Biochemist: The target is the nitrogenase-stabilizing/protective protein NifW from Burkholderia vietnamiensis.

Target sequence: MTPLAERLKHLSSAEDFLQFFGVPFDQKVVDVCRLHILKRFFQYIRQQASIPQDTEAALFATYRDQLARAYRDFVASTPAEEKVFKVFQDVDGRQHVSVDTLRASLPARGTA

Starting minibinder sequence: SPADYREIRRFRRRFEAAGPEERRRMIREILIEADGDPGLFDAFADIMGPYSDEILKVWIDML

Backbone model:
Amino acid sequence: MTPLAERLKHLSSAEDFLQFFGVPFDQKVVDVCRLHILKRFFQYIRQQASIPQDTEAALFATYRDQLARAYRDFVASTPAEEKVFKVFQDVDGRQHVSVDTLRASLPARGTA
Amino acid sequence: SPADYREIRRFRRRFEAAGPEERRRMIREILIEADGDPGLFDAFADIMGPYSDEILKVWIDML
Repeated sequence: MTPLAERLKHLSSAEDFLQFFGVPFDQKVVDVCRLHILKRFFQYIRQQASIPQDTEAALFATYRDQLARAYRDFVASTPAEEKVFKVFQDVDGRQHVSVDTLRASLPARGTA
Repeated sequence: SPADYREIRRFRRRFEAAGPEERRRMIREILIEADGDPGLFDAFADIMGPYSDEILKVWIDML
């Protein structure tokens, strides 16, 4: 088993995966999209016809680049107003007028 | 869709009753089924969130 493959077996979460590859992330995006980010990453890896496996460094860089790409897809699909609604709803009752009418959580999930 | 959510809630009940090897098979099968089905995957992601670590382990094995 390669050293990279062995290290991957010890990762427990989407956050661990992002941190291991050195991909900076906003926790709010990951809270909403963790499984979508992971699905997109594995799709990108599967679609890549040639994965470098000659060196651990080349394999690491490939996985990191595709993971960063996958993450960025969901930053772009998580608009600032959607993030504001999430934070706004979590603050509980301070901005009552907009929350019920907008139903922001349901449409947001469909954008991915 | 509401139908997708009902399907994944039923899936989750069966998943929770299953042993570890059956769980891994169930995850593989539902991920294949949801590939190209965004509504089904959205429901899966919402309902199966507590099992995201287990799902990640299956994806790593599929690399």

Structural biologist: All structures and binding changes here are computed predictions, unconfirmed by measurement.

Biochemist: Binder D35, on helix 2, forms a salt bridge with target R46. Does D35E leave binding intact?

Structural biologist: Yes, predicted binding is essentially untouched, and the starting design remains the current lead. The longer glutamate only grazes target K39 and R46, while new contacts appear with target F88 and T111. These may offset the lost bridge.

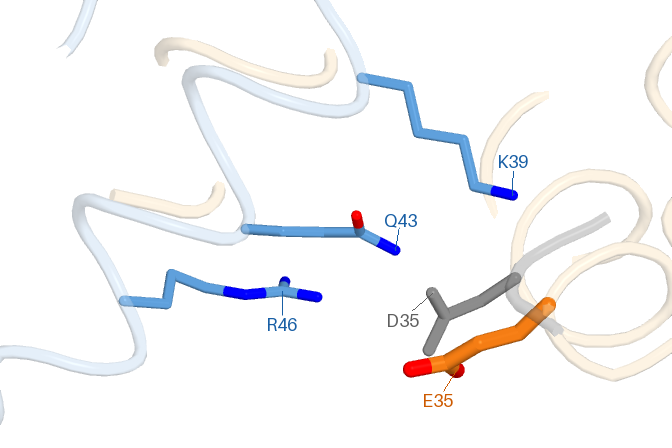
D35E, with the old side chain in gray, the new one in orange, and target K39, Q43 and R46 in blue. These views use one predicted model apiece and draw its polar contacts as dashes; the discussion ignores those that don't recur across predictions.

Biochemist: Binder D46, on helix 3, has no steady target contact. I claim the D46W variant binds better than the current lead. Agree or disagree?

Structural biologist: Disagree; it is predicted to bind worse. The tryptophan lies against target V32, H36, E81, V84, F85 and F88. Those added contacts don't explain the loss.

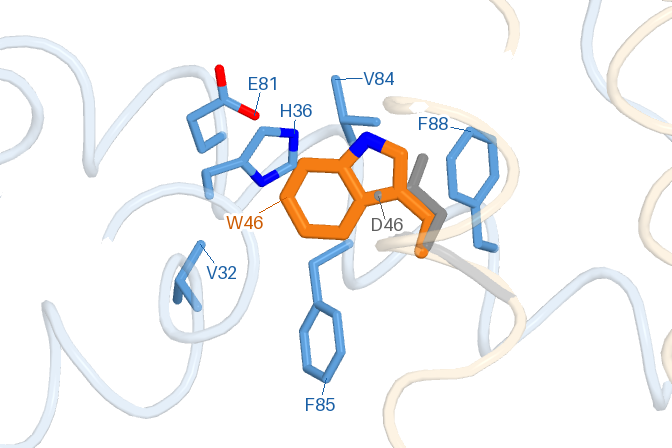
D46W beside target V32, H36, E81, V84, F85 and F88, with the old binder laid onto the new pose.

Biochemist: Binder F41, on helix 3, rests against target L35, H36 and K39. What do you predict for complex formation with F41D?

Structural biologist: It should be about unaffected, so the edit is not kept. Aspartate trades the ring's packing for a salt bridge with target K39, and binder I30 and L31 gain contacts. Binder D35 and A45 lose theirs, so gains and losses may cancel.

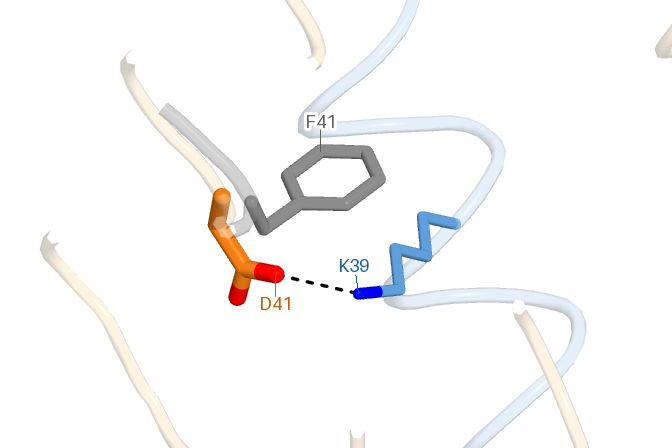
F41D beside target K39, with the old binder superimposed on the new pose.

Biochemist: Binder I60, on helix 4, touches target L8 and F17. What is the net effect of I60Y?

Structural biologist: A large net loss in predicted binding. Tyrosine still touches both and hydrogen-bonds to the backbone of target L8 and K9, but the binder shifts, and its F41 and D42 lose contact with target H36. This hydrophobic spot probably cannot take a larger, polar-tipped ring without disturbing the fit.

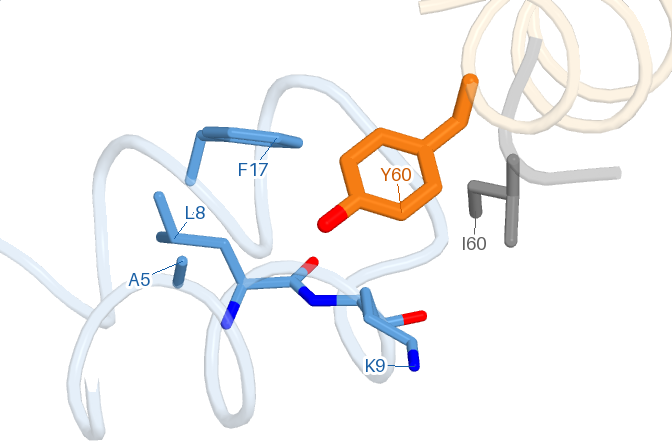
I60Y beside target A5, L8, K9 and F17, with the old binder laid onto the new pose.

Biochemist: Back to binder D46, which has no steady partner. Does the D46E variant retain, exceed or fall short of the current lead's binding?

Structural biologist: It slightly exceeds it in the prediction and becomes the current lead. Glutamate finds no steady partner either, so the contacts leave this small gain unexplained.

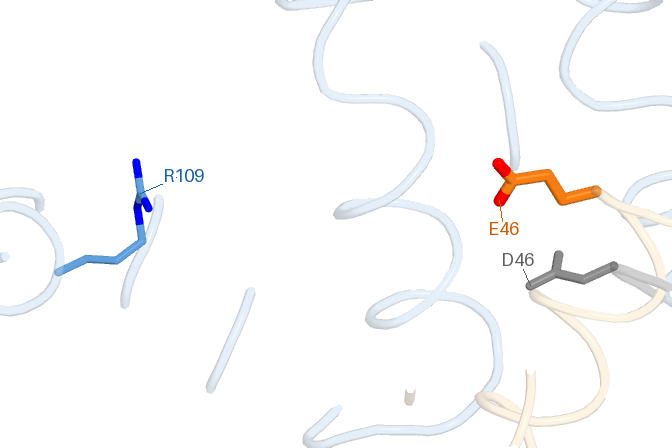
D46E, shown with target R109.

Biochemist: Binder D53, on helix 4, sits against target S12 and S13. True or false: D53A would cost some binding.

Structural biologist: True, and the predicted loss is large. Alanine touches only target S12, and binder S52 and I60 lose contact with target L35 and L8, respectively. Aspartate's polar group may suit these serines and help seat the helix.

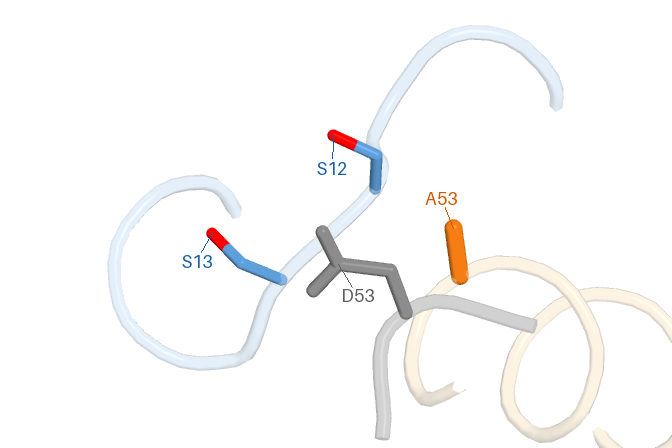
D53A beside target S12 and S13.

Biochemist: Binder F41 still touches target L35, H36 and K39. With E46 now present, does F41D leave binding intact?

Structural biologist: No, here it is predicted to impair binding. Aspartate again pairs with target K39 and adds a backbone hydrogen bond to target H36, but binder A45 and W59 both lose target L35. Whether polar contacts can replace the ring seems to depend on the surrounding sequence.

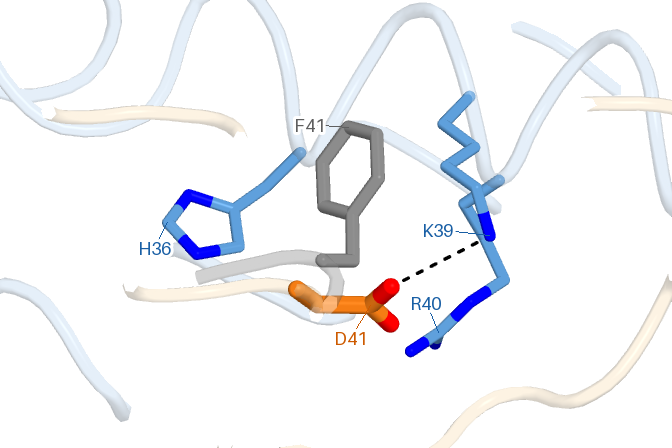
F41D beside target H36, K39 and R40, with the old binder superimposed on the new pose.

Biochemist: Binder I55, on helix 4, leans on target L35. Suppose I say the I55S variant is the better binder. Do you agree?

Structural biologist: I disagree; it is predicted to bind far worse. Serine hardly reaches target L35, and binder L56 loses target F42. A small polar side chain probably leaves the target's leucine poorly covered.

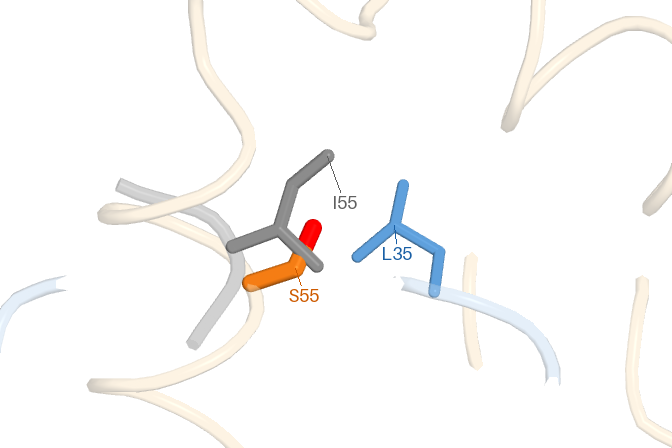
I55S beside target L35.

Biochemist: Binder P38, on helix 3, has no steady contact, while L56, on helix 4, touches target S13, F17, L38 and F42. How do P38Y and L56S together affect complex formation?

Structural biologist: It is predicted to be strongly disfavored. No reliable bound arrangement emerges, so the new contacts are unknown. Losing a central hydrophobic side chain is a plausible cause, but the edits cannot be separated.

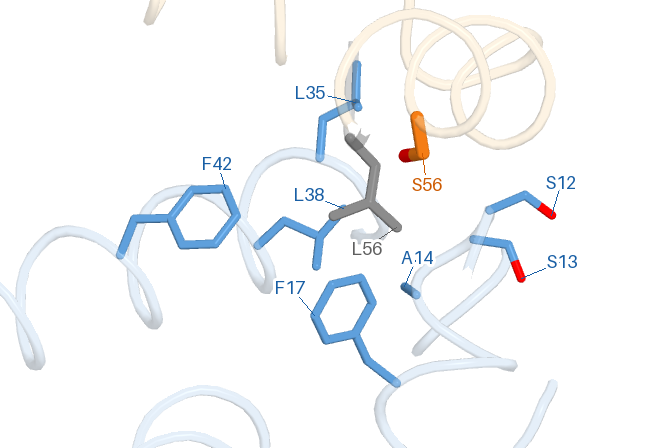
L56S with target S12, S13, A14, F17, L35, L38 and F42.

Biochemist: Binder A45, on helix 3, touches target L35. What is the net effect of A45Q?

Structural biologist: A large predicted loss. Glutamine hydrogen-bonds to the backbone of target V32, R34, L35 and H36, yet binder S52 and W59 lose target L35. The longer side chain may crowd a close fit, costing more than its hydrogen bonds repay.

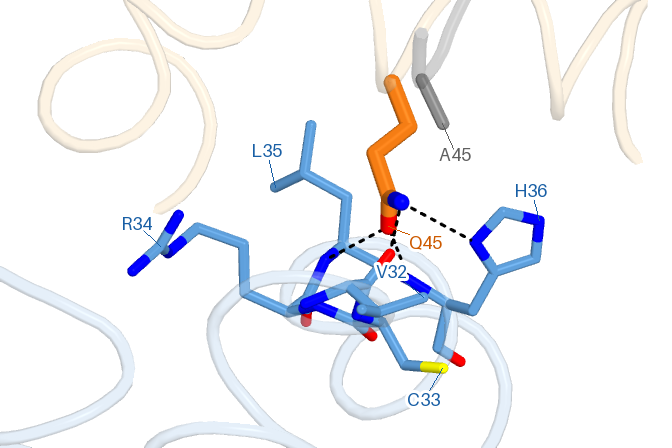
A45Q beside target V32, C33, R34, L35 and H36.

Biochemist: Binder D53 meets target S12 and S13, and binder L56 meets target S13, F17, L38 and F42. Does a variant with D53L and L56M retain, exceed or fall short of the current lead's binding?

Structural biologist: It is predicted to fall far short, and the binder cannot be placed with confidence. Removing the aspartate may contribute, given D53A, but methionine's share is unknown.

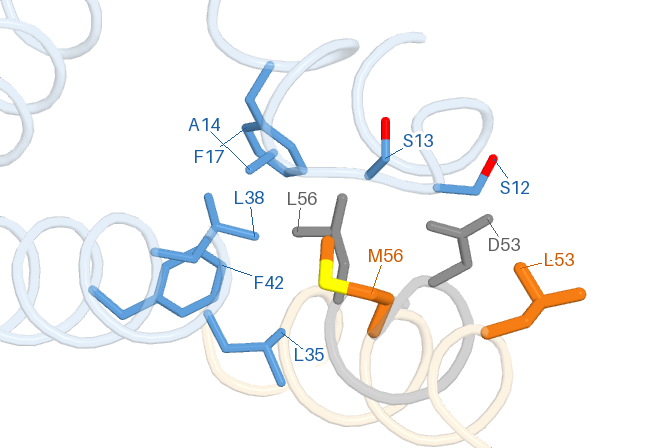
D53L and L56M with target S12, S13, A14, F17, L35, L38 and F42.

Biochemist: Binder A34, on helix 2, just brushes target K39, and binder D53 lies against target S12 and S13. True or false: A34Q with D53H would cost some binding.

Structural biologist: True, predicted binding drops. Glutamine hydrogen-bonds to target K39, while histidine keeps only target S12. The lost serine contact echoes D53A, though neither edit can be blamed alone.

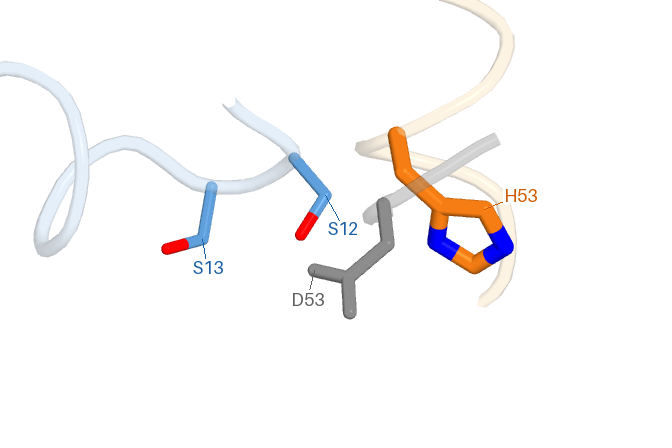
D53H beside target S12 and S13.

Biochemist: Binder P2, on helix 1, has no steady target contact. Does P2R leave binding intact?

Structural biologist: Yes, modelled binding is essentially unchanged, and the current lead stays. Arginine only skims target G110, probably too peripheral a contact to matter.

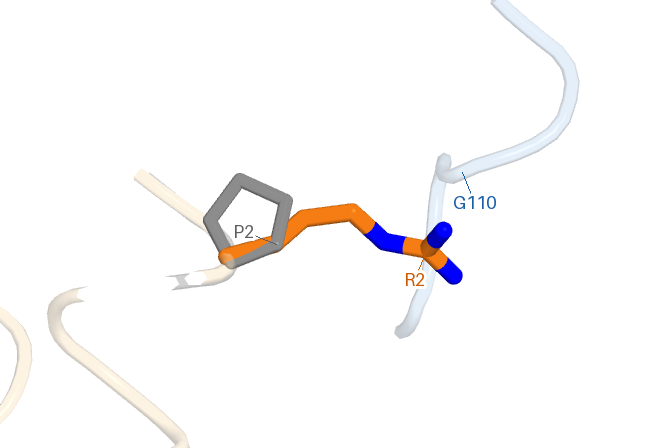
P2R near target G110, with the old binder laid onto the new pose.

Biochemist: Binder P38 lacks a steady partner, whereas W59, on helix 4, covers target L35, L38, K39 and F42. I claim P38D with W59F gives a better binder. Agree or disagree?

Structural biologist: Disagree; predicted binding is about equal, and neither edit is kept. Aspartate touches target R109, and phenylalanine keeps target L38, K39 and F42. A smaller ring may suffice, although the edits could be offsetting each other.

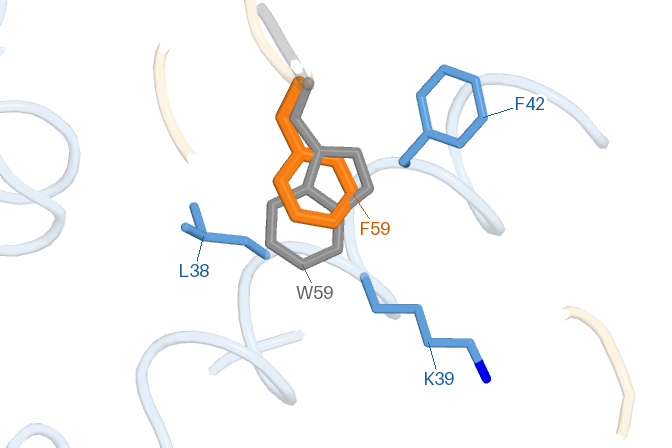
W59F beside target L38, K39 and F42, with the old binder superimposed on the new pose.

Biochemist: Take binder W59 again, against target L35, L38, K39 and F42. What do you predict for complex formation with W59Y alone?

Structural biologist: It is predicted to be slightly favored, making this variant the current lead. Tyrosine keeps all but target L35. Binder S52 now touches target R34, and binder K57 hydrogen-bonds to the backbone of target K9, though binder L56 loses target F42. The smaller ring may let the helix settle a little better.

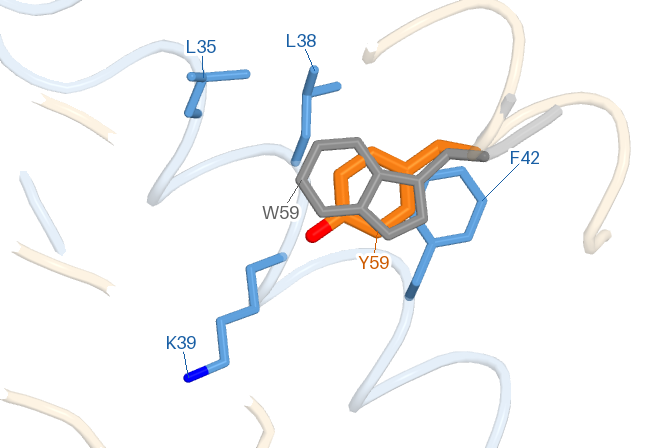
W59Y beside target L35, L38, K39 and F42.

Biochemist: Binder I27, on helix 2, has no steady target contact, and binder L56 now touches target S13, F17 and L38. What is the net effect of I27L with L56F?

Structural biologist: A net gain in predicted binding, and both edits join the current lead. Binder L27 has no steady contact either, but F56 keeps the old partners and adds target L11, S12 and A14. Fuller packing by the broad ring is a likely reason, though I27L may contribute from within the binder.

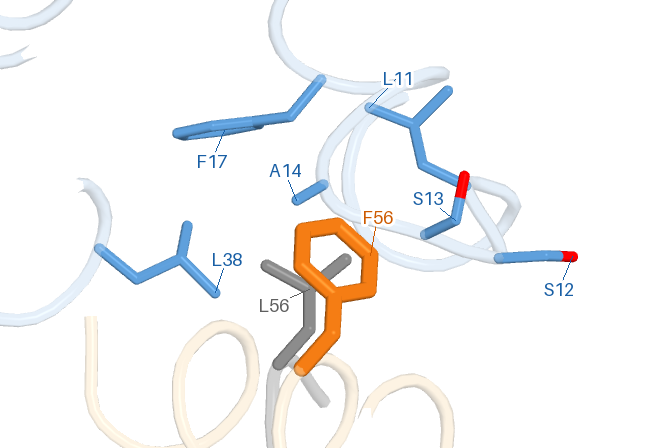
L56F among target L11, S12, S13, A14, F17 and L38.

Biochemist: Binder R24, on helix 2, has no steady target partner. Does the R24K variant retain, exceed or fall short of the current lead's binding?

Structural biologist: It is expected to retain it, and the edit is not carried forward. Lysine also stays off the target and preserves the charge, which probably explains why little changes.

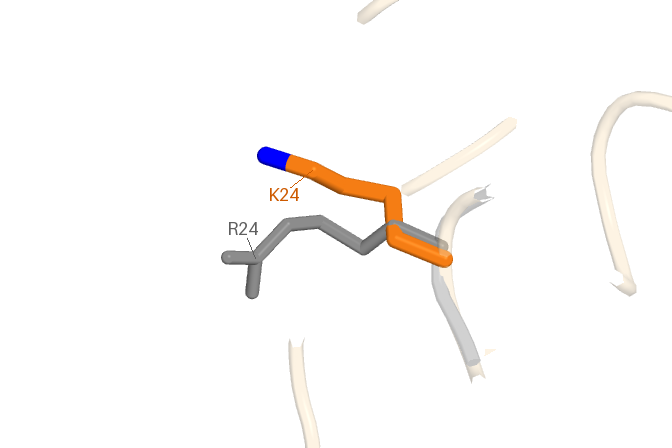
R24K, with no target residue close enough to draw.

Biochemist: Binder F56 lies against target L11, S12, S13, A14, F17 and L38. True or false: F56N would cost some binding.

Structural biologist: True, predicted binding falls sharply. Asparagine touches only target S12, hydrogen-bonding to its backbone. The binder shifts, and its D53, I55 and K57 lose contacts. This suggests that hydrophobic bulk here anchors helix 4.

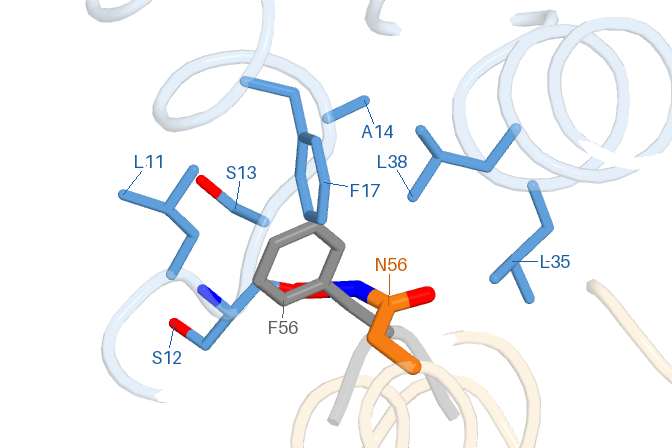
F56N with target L11, S12, S13, A14, F17, L35 and L38.

Biochemist: Which design comes out best overall?

Structural biologist: The one carrying I27L, D46E, L56F and W59Y. It is predicted to bind far better than the start, with a confidently modelled interface.

Final sequence: SPADYREIRRFRRRFEAAGPEERRRMLREILIEADGDPGLFDAFAEIMGPYSDEIFKVYIDML

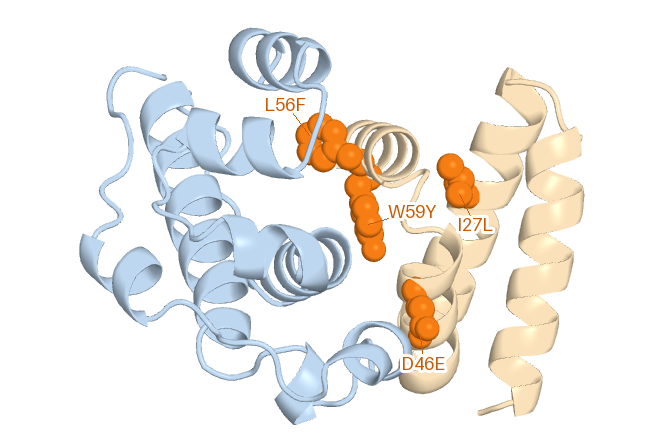
The final complex, with the target in pale blue, the binder in pale orange and side chains that differ from the start as orange spheres.

Biochemist: So what does this target want from a binder?

Structural biologist: The predictions favor a hydrophobic face on binder helix 4. Position 56 suits a bulky nonpolar side chain, with phenylalanine reaching from the target's L11 to S13 loop across to F17 and L38. Position 59 suits an aromatic ring against target L38, K39 and F42, with tyrosine slightly ahead of tryptophan. Isoleucine suits position 55, against target L35, and position 60, against target L8 and F17. On helix 3, they favor a small A45 beside target L35 and keeping the F41 ring.

Polar residues border this face. Binder D53, beside target S13, looks worth keeping, since every variant replacing it fares worse. Binder K57 hydrogen-bonds to the backbone of target K9 and L11, and binder D42 to target H36, though no edit probes either. Binder D35 pairs with target R46 but tolerates glutamate.

The predictions disfavor small polar residues at binder positions 55 and 56, glutamine at 45, tryptophan at 46 and tyrosine at 60. Extra hydrogen bonds do not appear to pay when they disturb the hydrophobic fit.